# A nanobody against a ubiquitin-like domain from Saprospirales

The target, a ubiquitin-like domain-containing protein from Saprospirales: MSTNSEVINITVRIMPSGDELEVELPIYSTGREIKEELLTAEVAPRTDPEGQPYVYDLIFKRKNMPIGDNKTLFDLEIENGDTLYLAPRLVPGTF

The starting nanobody: QVQLVESGGGLVQPGRSLRLSCAASGYTISSGPNAWYRQAPGKQRELVASISSRGIKIYADSVKGRFTISRDNGKNTVYLQMNSLKPEDTAVYYCNVDSGKYWGQGTQVTVSS

A model of the two together, with the target as the first chain:
């Protein structure tokens, strides 16, 4: 395999707001890289209202599975037009 | 010292195009993420588009399919191609580099009949 990268266009839906972003990225981008760039672009809050950092997961909608930090879009067979969710992990309530 | 100079703004009619440029000096744009933000009067600044050092491009839903971010490393310049402009795109557009550390002074885009 001599080809190093191909770009695809996906939608990222920010949870819980439901805001959607168009993301164009190399198919060999990893879950970690995608999360880092989304947070750098400030499209989701880094901290909850109490000042605690959110931990985000990327979730591949079509197969309903999380994207591991070291997995690429190529590994998961993600295609143009697929949707990923950027979702904060639920923190156990201290109600 | 880092300087960012935006240009290319102006008054245009709906449906027209503009291309914004952000020329950087004192900072190599390929070394970090670059972005365009906009702020309309009375509103909070919002992301329009970003491009990472690794080539990941992110677009706000409101501009997808109409705007394209790019850069020319040889000219150390970031671009925003804005097609099919709408009155809702009226704002001051700011370029930003190094994850929000450096900002330009802004260029006004006004879309009005």
């Amino acid at each position: 395999m001599s080809t190093n990268s191909e770009v695809i266009n996906i939608t990222v839906r920010i949870m819980p707001s439901g805001d959607e972003l168009e993301v164009e990225l190399p198919i060999y981008s990893t879950g970690r890289e995608i999360k880092e760039e989304l947070l750098t672009a400030e499209v989701a809050p880094r901290t909850d209202p109490e000042g605690q950092p959110y931990v985000y997961d990327l979730i591949f909608k079509r197969k309903n599975m999380p994207i591991g930090d070291n997995k690429t879009l190529f590994d998961l067979e993600i295609e143009n037009g697929d949707t990923l969710y950027l979702a904060p992990r639920l923190v156990p309530g201290t109600f | 010292q880092v300087q960012l100079v935006e240009s290319g703004g102006g008054l245009v009619q709906p449906g027209r195009s503009l291309r914004l440029s952000c020329a950087a000096s004192g900072y190599t744009i390929s070394s970090g993420p670059n972005a365009w933000y906009r702020q309309a009067p009375g509103k909070q600044r919002e992301l329009v588009a970003s491009i990472s050092s690794r080539g990941i491009k992110i677009y706000a839903d409101s501009v997808k399919g109409r705007f394209t971010i790019s850069r020319d490393n040889g000219k150390n310049t970031v671009y925003l191609q804005m097609n099919s402009l709408k009155p809702e795109d009226t704002a001051v557009y700011y370029c930003n580099v190094d994850s929000g550390k450096y900002w330009g002074q802004g260029t006004q885009v006004t879309v009005s009949s």

Residues are numbered sequentially along each chain, not by an antibody scheme. Every structure here, and every conclusion about binding, comes from computation rather than measurement.

The site is an acidic strand of the target, Glu20 to Leu25, and a neighbouring helix bearing Glu33, Glu37, Leu38, Thr40 and Ala41. The binder lies along the strand, its Lys57, Tyr59 and Asp61 making backbone hydrogen bonds with target Glu24, Glu22 and Glu20, respectively. Binder Ile56 and Ile58, in CDR2, sit between strand and helix, while Pro33, Ser52 and Arg54 face the helix.

## The CDR2 strand and its surroundings

Trial 1 changes the binder's isoleucine 58 and tyrosine 59 to phenylalanine, and the result is predicted to be a far poorer binder than the start. Ile58 had nestled against target Leu21, Val23, Glu37 and Leu38, with Tyr59 bonded through its backbone to Glu22. Now no reliable complex emerges. A rigid ring at 58 may be too bulky, though the two substitutions cannot be separated.

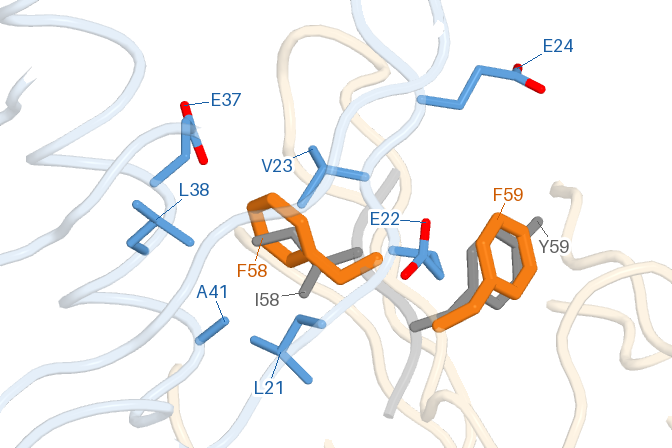
Isoleucine 58 and tyrosine 59 to phenylalanine near target Leu21, Glu22, Val23 and Leu38, with old side chains gray, new ones orange and target residues blue. Only one of the repeated predictions is pictured each time, with dashes for its possible hydrogen bonds; some don't hold up in repeat predictions, and the text doesn't count them.

Trial 2 combines threonine 28 to aspartate, isoleucine 56 to valine and serine 99 to asparagine, and is predicted to enhance affinity. Position 28, in CDR1, has no lasting target contact either way. Val56 still rests on target Leu25 and Glu37, and Asn99, in CDR3, settles onto target Thr40, which serine only grazed. Binder Ser52 trades packing against target Glu37 for a hydrogen bond. Credit cannot be assigned from this trial alone, and all three substitutions carry forward.

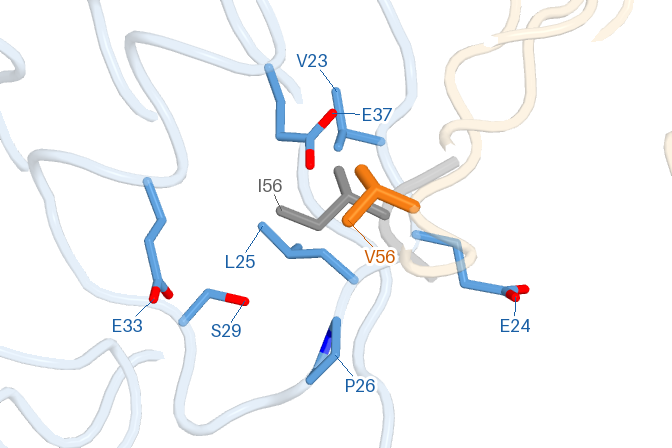
Isoleucine 56 to valine, beside target Leu25, Glu33 and Glu37.

Trial 3, glycine 55 to aspartate, isoleucine 58 to glycine and asparagine 99 to lysine, seems to diminish predicted affinity sharply. The model cannot place this binder with confidence. Glycine removes the side chain that covered target Leu21 and Val23, Asp55 puts a negative charge near target Glu24, and lysine replaces the asparagine on target Thr40. Any of these could contribute.

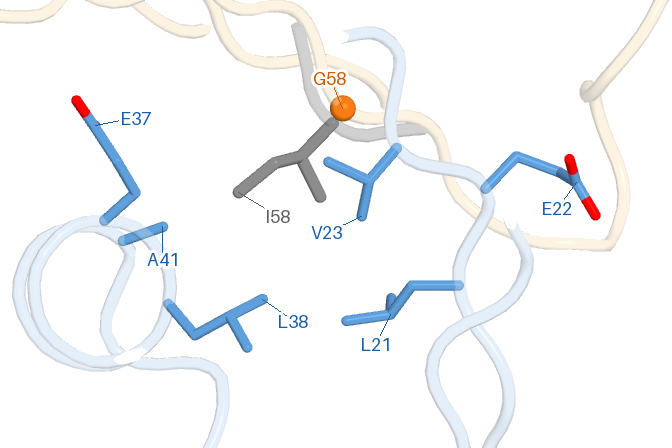
Isoleucine 58 to glycine, laid onto the earlier design's pose, with target Leu21, Val23 and Leu38.

Trial 4 makes tyrosine 59 to leucine and asparagine 99 to glutamine, and computationally this binder performs comparably to the best design so far. Leu59 keeps the backbone bond to target Glu22, suggesting that the ring is dispensable. Gln99 loses steady contact with target Thr40, while binder Asp61 gains packing and a backbone bond with target Glu20. Neither substitution is kept.

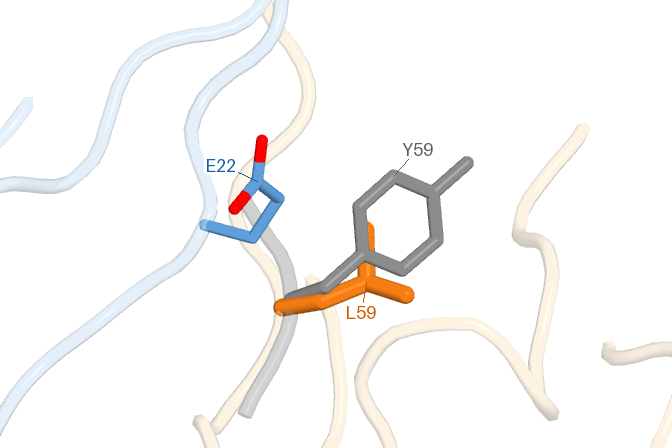
Tyrosine 59 to leucine, opposite target Glu22.

Trial 5, isoleucine 58 to serine alone, appears highly detrimental to predicted binding. No convincing pose remains. A small polar side chain presumably cannot cover target Leu21 and Val23 as isoleucine does, and this change by itself is enough to unsettle the modelled complex.

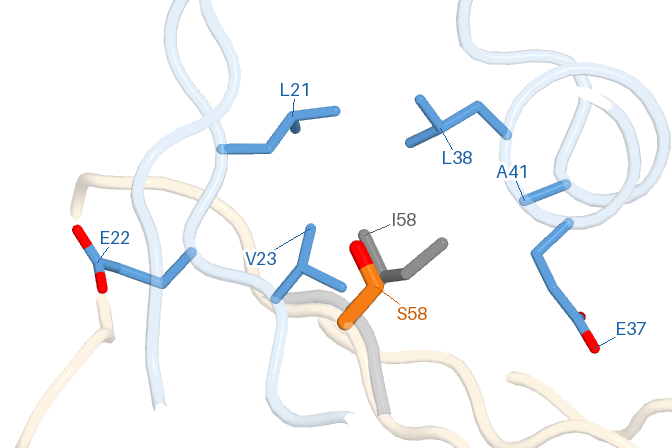
Isoleucine 58 to serine, laid onto the earlier design's pose, with target Leu21, Val23 and Leu38.

Trial 6 introduces lysine 57 to serine, which is predicted to loosen binding greatly. The backbone bond to target Glu24 survives, but the lysine had also lain against that glutamate and formed a salt bridge with it, and serine does neither. Strand pairing alone seems insufficient here, with the long, positive side chain supplying much of the grip.

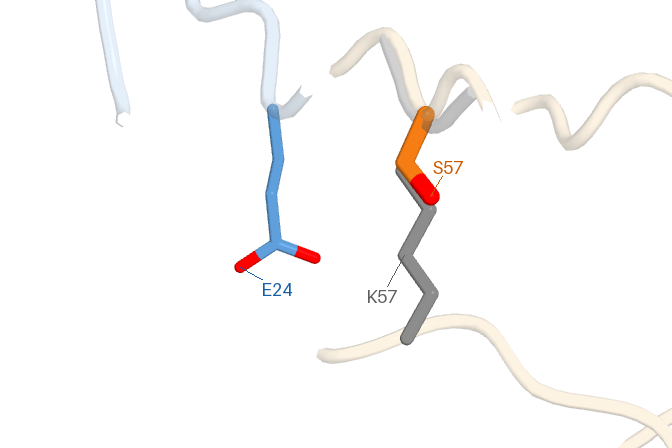
Lysine 57 to serine, opposite target Glu24.

## Between the target's strand and helix

Trial 7 brings proline 33 to leucine, serine 52 to threonine and tyrosine 59 to glutamate, for what is likely a much poorer binder, by prediction, than the best design so far. Pro33, in CDR1, had brushed target Thr40, Ser52 had bonded to target Glu37, and Tyr59 had paired with target Glu22. The variant has no dependable pose. Glu59 could be repelled by the acidic strand, or Thr52 could crowd the helix, but no substitution is isolated.

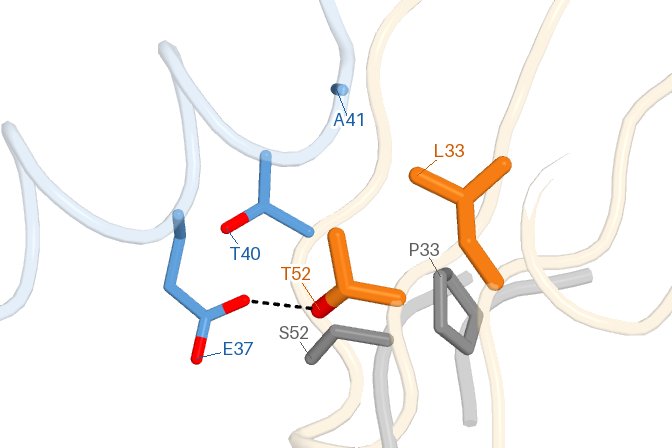
Proline 33 to leucine and serine 52 to threonine, near target Glu37, Thr40 and Ala41.

Trial 8, serine 52 to leucine with tyrosine 59 to phenylalanine, is predicted to be strongly affinity-lowering. Leu52 packs against target Glu37 and Ala41 but cannot make serine's hydrogen bond. Phe59 keeps its backbone bond and adds packing on target Glu22, and binder Asn99 reaches target Glu42. Extra contact does not mean a better design here, perhaps because a carboxylate is left against hydrocarbon without its polar partner.

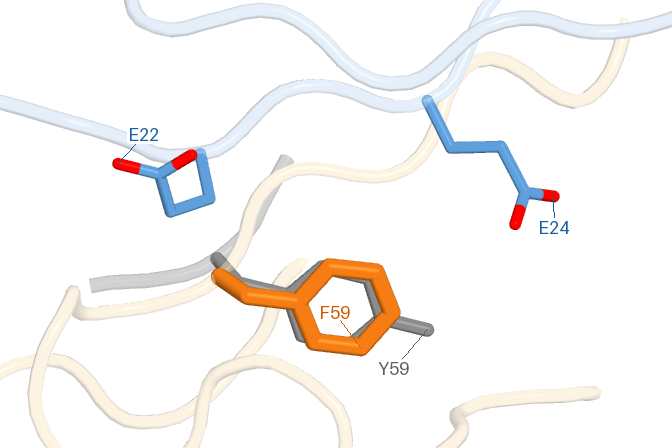
Tyrosine 59 to phenylalanine, beside target Glu22 and Glu24.

Trial 9 returns valine 56 to isoleucine, which seems to diminish affinity in the model. The larger residue touches target Glu33 as well as Leu25 and Glu37, and the binder's framework Tyr37 bonds to the backbone of target Ala41. Binder Ser52, however, reverts from hydrogen bonding with target Glu37 to simple packing. This suggests that valine helped in trial 2, possibly by leaving room for that bond.

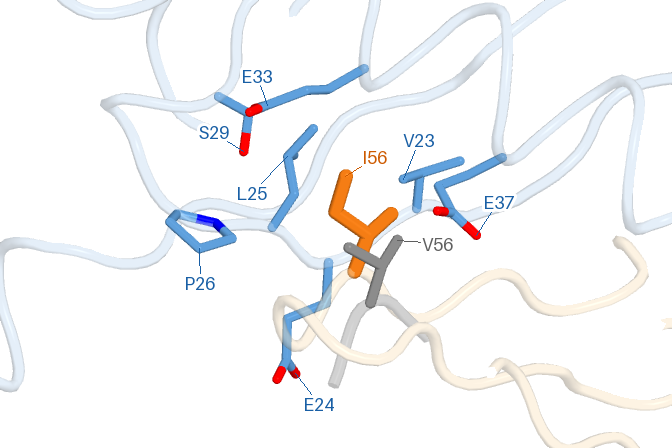
Valine 56 to isoleucine, among target Leu25, Glu33 and Glu37.

Trial 10 carries lysine 57 to leucine, isoleucine 58 to valine and asparagine 99 to histidine, and its computed binding compares very unfavorably with the best design so far. The binder finds no settled position. Leu57 cannot form the salt bridge to target Glu24, Val58 offers less to target Leu21 and Val23, and histidine replaces the residue on target Thr40. Given trial 6, losing the lysine might be enough, so valine is not fairly tested.

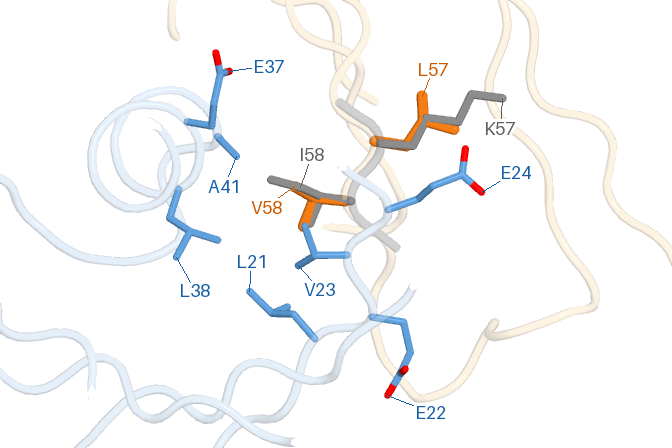
Isoleucine 58 to valine and lysine 57 to leucine, near target Leu21, Val23 and Glu24.

Trial 11, tyrosine 59 to proline, appears severely detrimental to modelled binding, and no trustworthy complex forms. Tyrosine and leucine both pair with target Glu22 through the main chain. Proline has no amide hydrogen to donate and restricts the backbone, so it probably breaks that pairing.

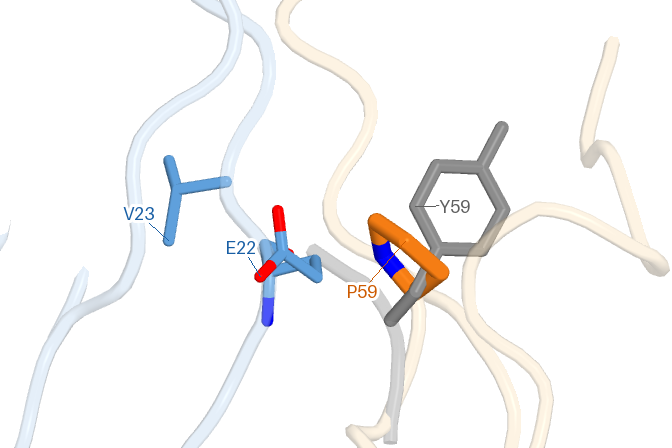
Tyrosine 59 to proline, laid onto the earlier design's pose, opposite target Glu22 and Val23.

Trial 12 puts arginine 54 to histidine, lysine 57 to arginine and isoleucine 58 to proline into the best design so far, and is predicted to loosen binding drastically. The pose becomes uncertain. Arg54 had formed a salt bridge with target Glu37, which a mostly neutral histidine would struggle to replace. Arg57 retains the charge facing target Glu24, but Pro58 probably distorts the strand and uncovers target Leu21 and Val23. The individual effects remain unknown.

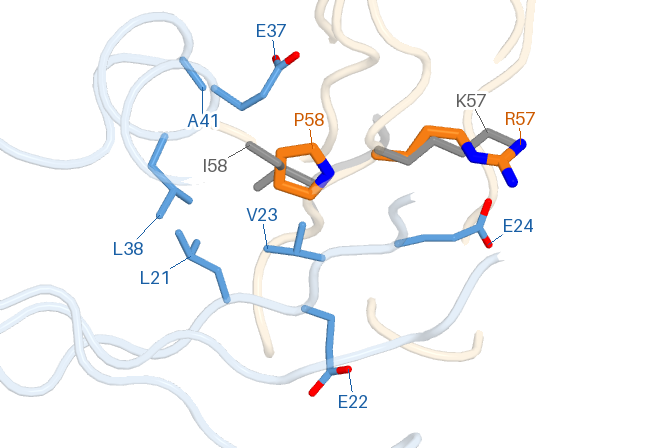
Isoleucine 58 to proline and lysine 57 to arginine, laid onto the earlier design's pose, with target Leu21, Val23 and Glu24.

## The helix face and adjoining pocket

Trial 13, isoleucine 29 to valine with asparagine 99 to threonine, gives a predicted better binder than the best design so far. Neither residue at 29 holds a contact with the target. Thr99 packs against target Glu42 where asparagine lay on Thr40, and binder Asp61 gains packing and a backbone bond with target Glu20. Those Asp61 contacts also appeared in trial 4 without a net gain, so the explanation is incomplete. Both substitutions carry forward.

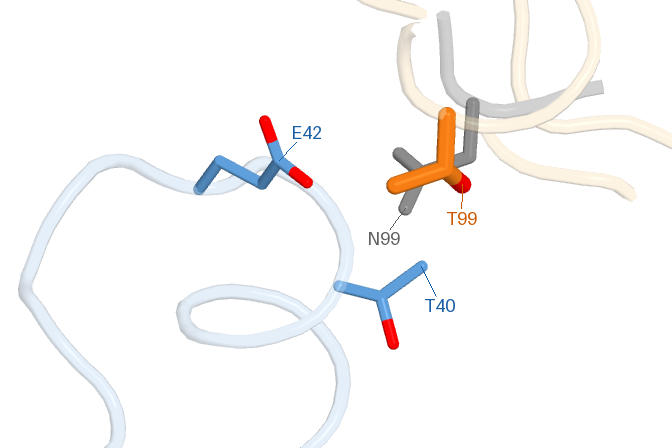
Asparagine 99 to threonine, near target Thr40 and Glu42.

Trial 14, isoleucine 58 to aspartate, is computed to be heavily affinity-lowering. Isoleucine here contacts target Leu21, Val23 and Leu38, whereas the variant cannot be docked with any certainty. Burying a carboxylate among those hydrophobic residues, with glutamates nearby, should be costly.

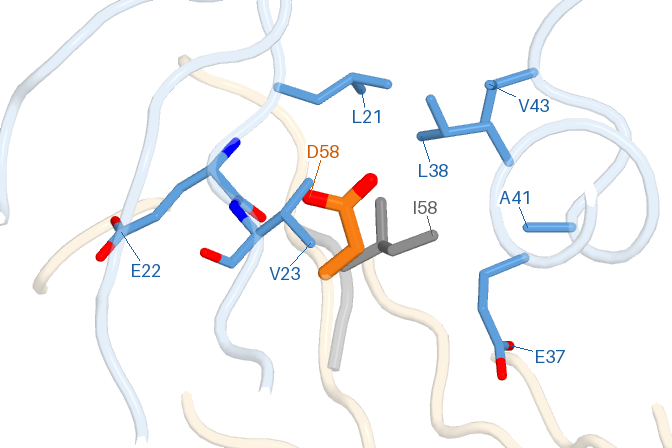
Isoleucine 58 to aspartate, laid onto the earlier design's pose, with target Leu21, Val23, Glu37 and Leu38.

Trial 15, proline 33 to leucine alone, seems to enhance predicted affinity. Proline reached only target Thr40, while leucine covers Ala41 too, although binder Thr99 lets go of target Glu42. The longer aliphatic side chain plausibly suits the methyl groups on this part of the helix, and it is kept. The loss in trial 7 therefore probably came from the accompanying substitutions, though the background differed.

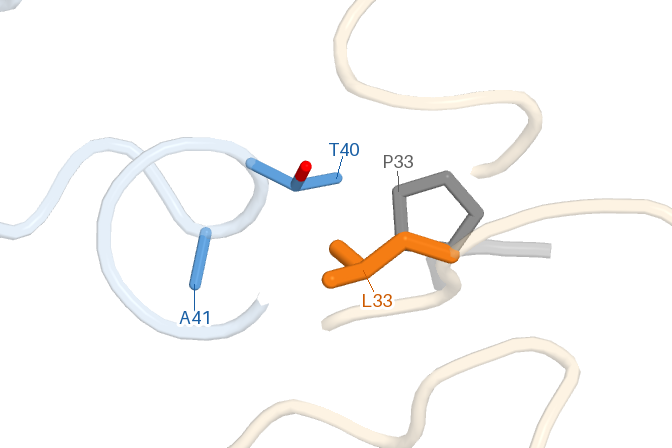
Proline 33 to leucine, against target Thr40 and Ala41.

Trial 16 combines leucine 33 to phenylalanine, arginine 54 to histidine and tyrosine 59 to phenylalanine, and computationally it binds far less favorably than the best design so far. Phe33 still covers target Thr40 and Ala41, Phe59 adds packing to its backbone bond with target Glu22, and binder Ile58 gains target Leu38. His54 offers target Glu37 a hydrogen bond in place of the salt bridge. The lost charge is a reasonable suspect, but either phenylalanine may share the blame.

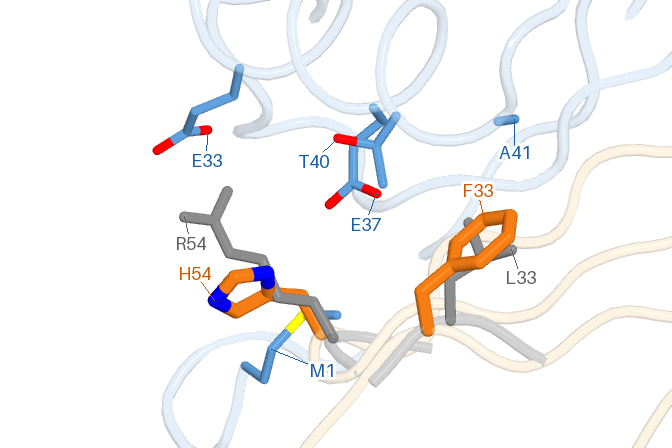
Leucine 33 to phenylalanine and arginine 54 to histidine, near target Glu33, Glu37, Thr40 and Ala41.

Trial 17, leucine 33 to isoleucine, arginine 54 to threonine and valine 56 to phenylalanine, appears very detrimental to predicted binding. Ile33 keeps leucine's contacts, while Thr54 reduces the salt bridge with target Glu37 to a hydrogen bond. Phe56 reaches beyond target Leu25 and Glu37 to Pro26 and Ile34. Lost charge and excess bulk would both fit earlier trials, but cannot be separated here.

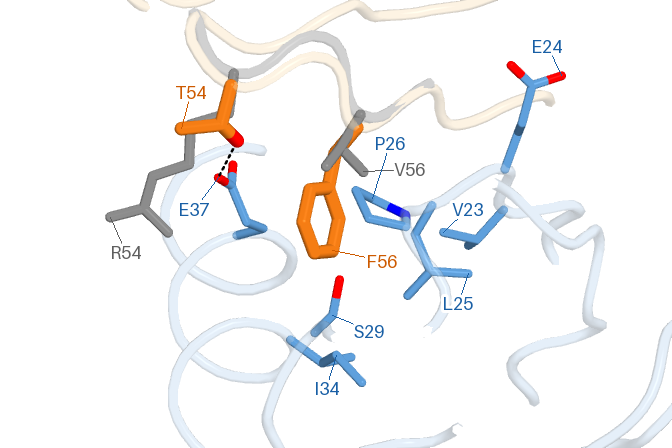
Valine 56 to phenylalanine and arginine 54 to threonine, near target Leu25, Pro26, Ile34 and Glu37.

## The complete interface

The best design overall comes from trial 15: QVQLVESGGGLVQPGRSLRLSCAASGYDVSSGLNAWYRQAPGKQRELVASISSRGVKIYADSVKGRFTISRDNGKNTVYLQMNSLKPEDTAVYYCNVDTGKYWGQGTQVTVSS

It differs from the start at Asp28, Val29, Leu33, Val56 and Thr99, has a confidently modelled interface, and is predicted to bind far better.

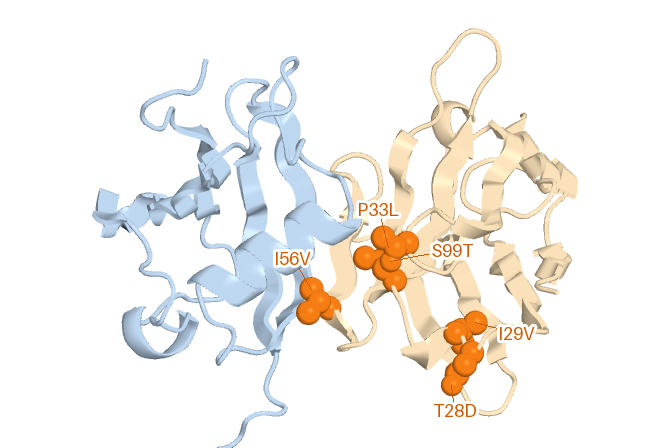
The final complex, with the target pale blue, the binder pale orange and side chains that differ from the start as orange spheres.

The predictions favor a binder that pairs its backbone, at positions 57, 59 and 61, with the target's acidic strand. They favor isoleucine at 58 against target Leu21 and Val23, and lysine at 57 against target Glu24. Position 59 appears to accept tyrosine or leucine. Every variant with phenylalanine there fared badly, though always alongside other substitutions.

Along the helix, they favor leucine at 33 over target Thr40 and Ala41, and a compact valine at 56 against target Leu25 and Glu37. Serine at 52 and arginine at 54 give that glutamate a hydrogen bond and a salt bridge, although neither was changed alone. Threonine at 99, which ends up on target Thr40, is a more tentative preference.

The predictions argue against small polar or acidic residues at 58, proline in the pairing strand, loss of the positive charges facing the target's glutamates, and added bulk at 52 or 56 merely to touch more of the target.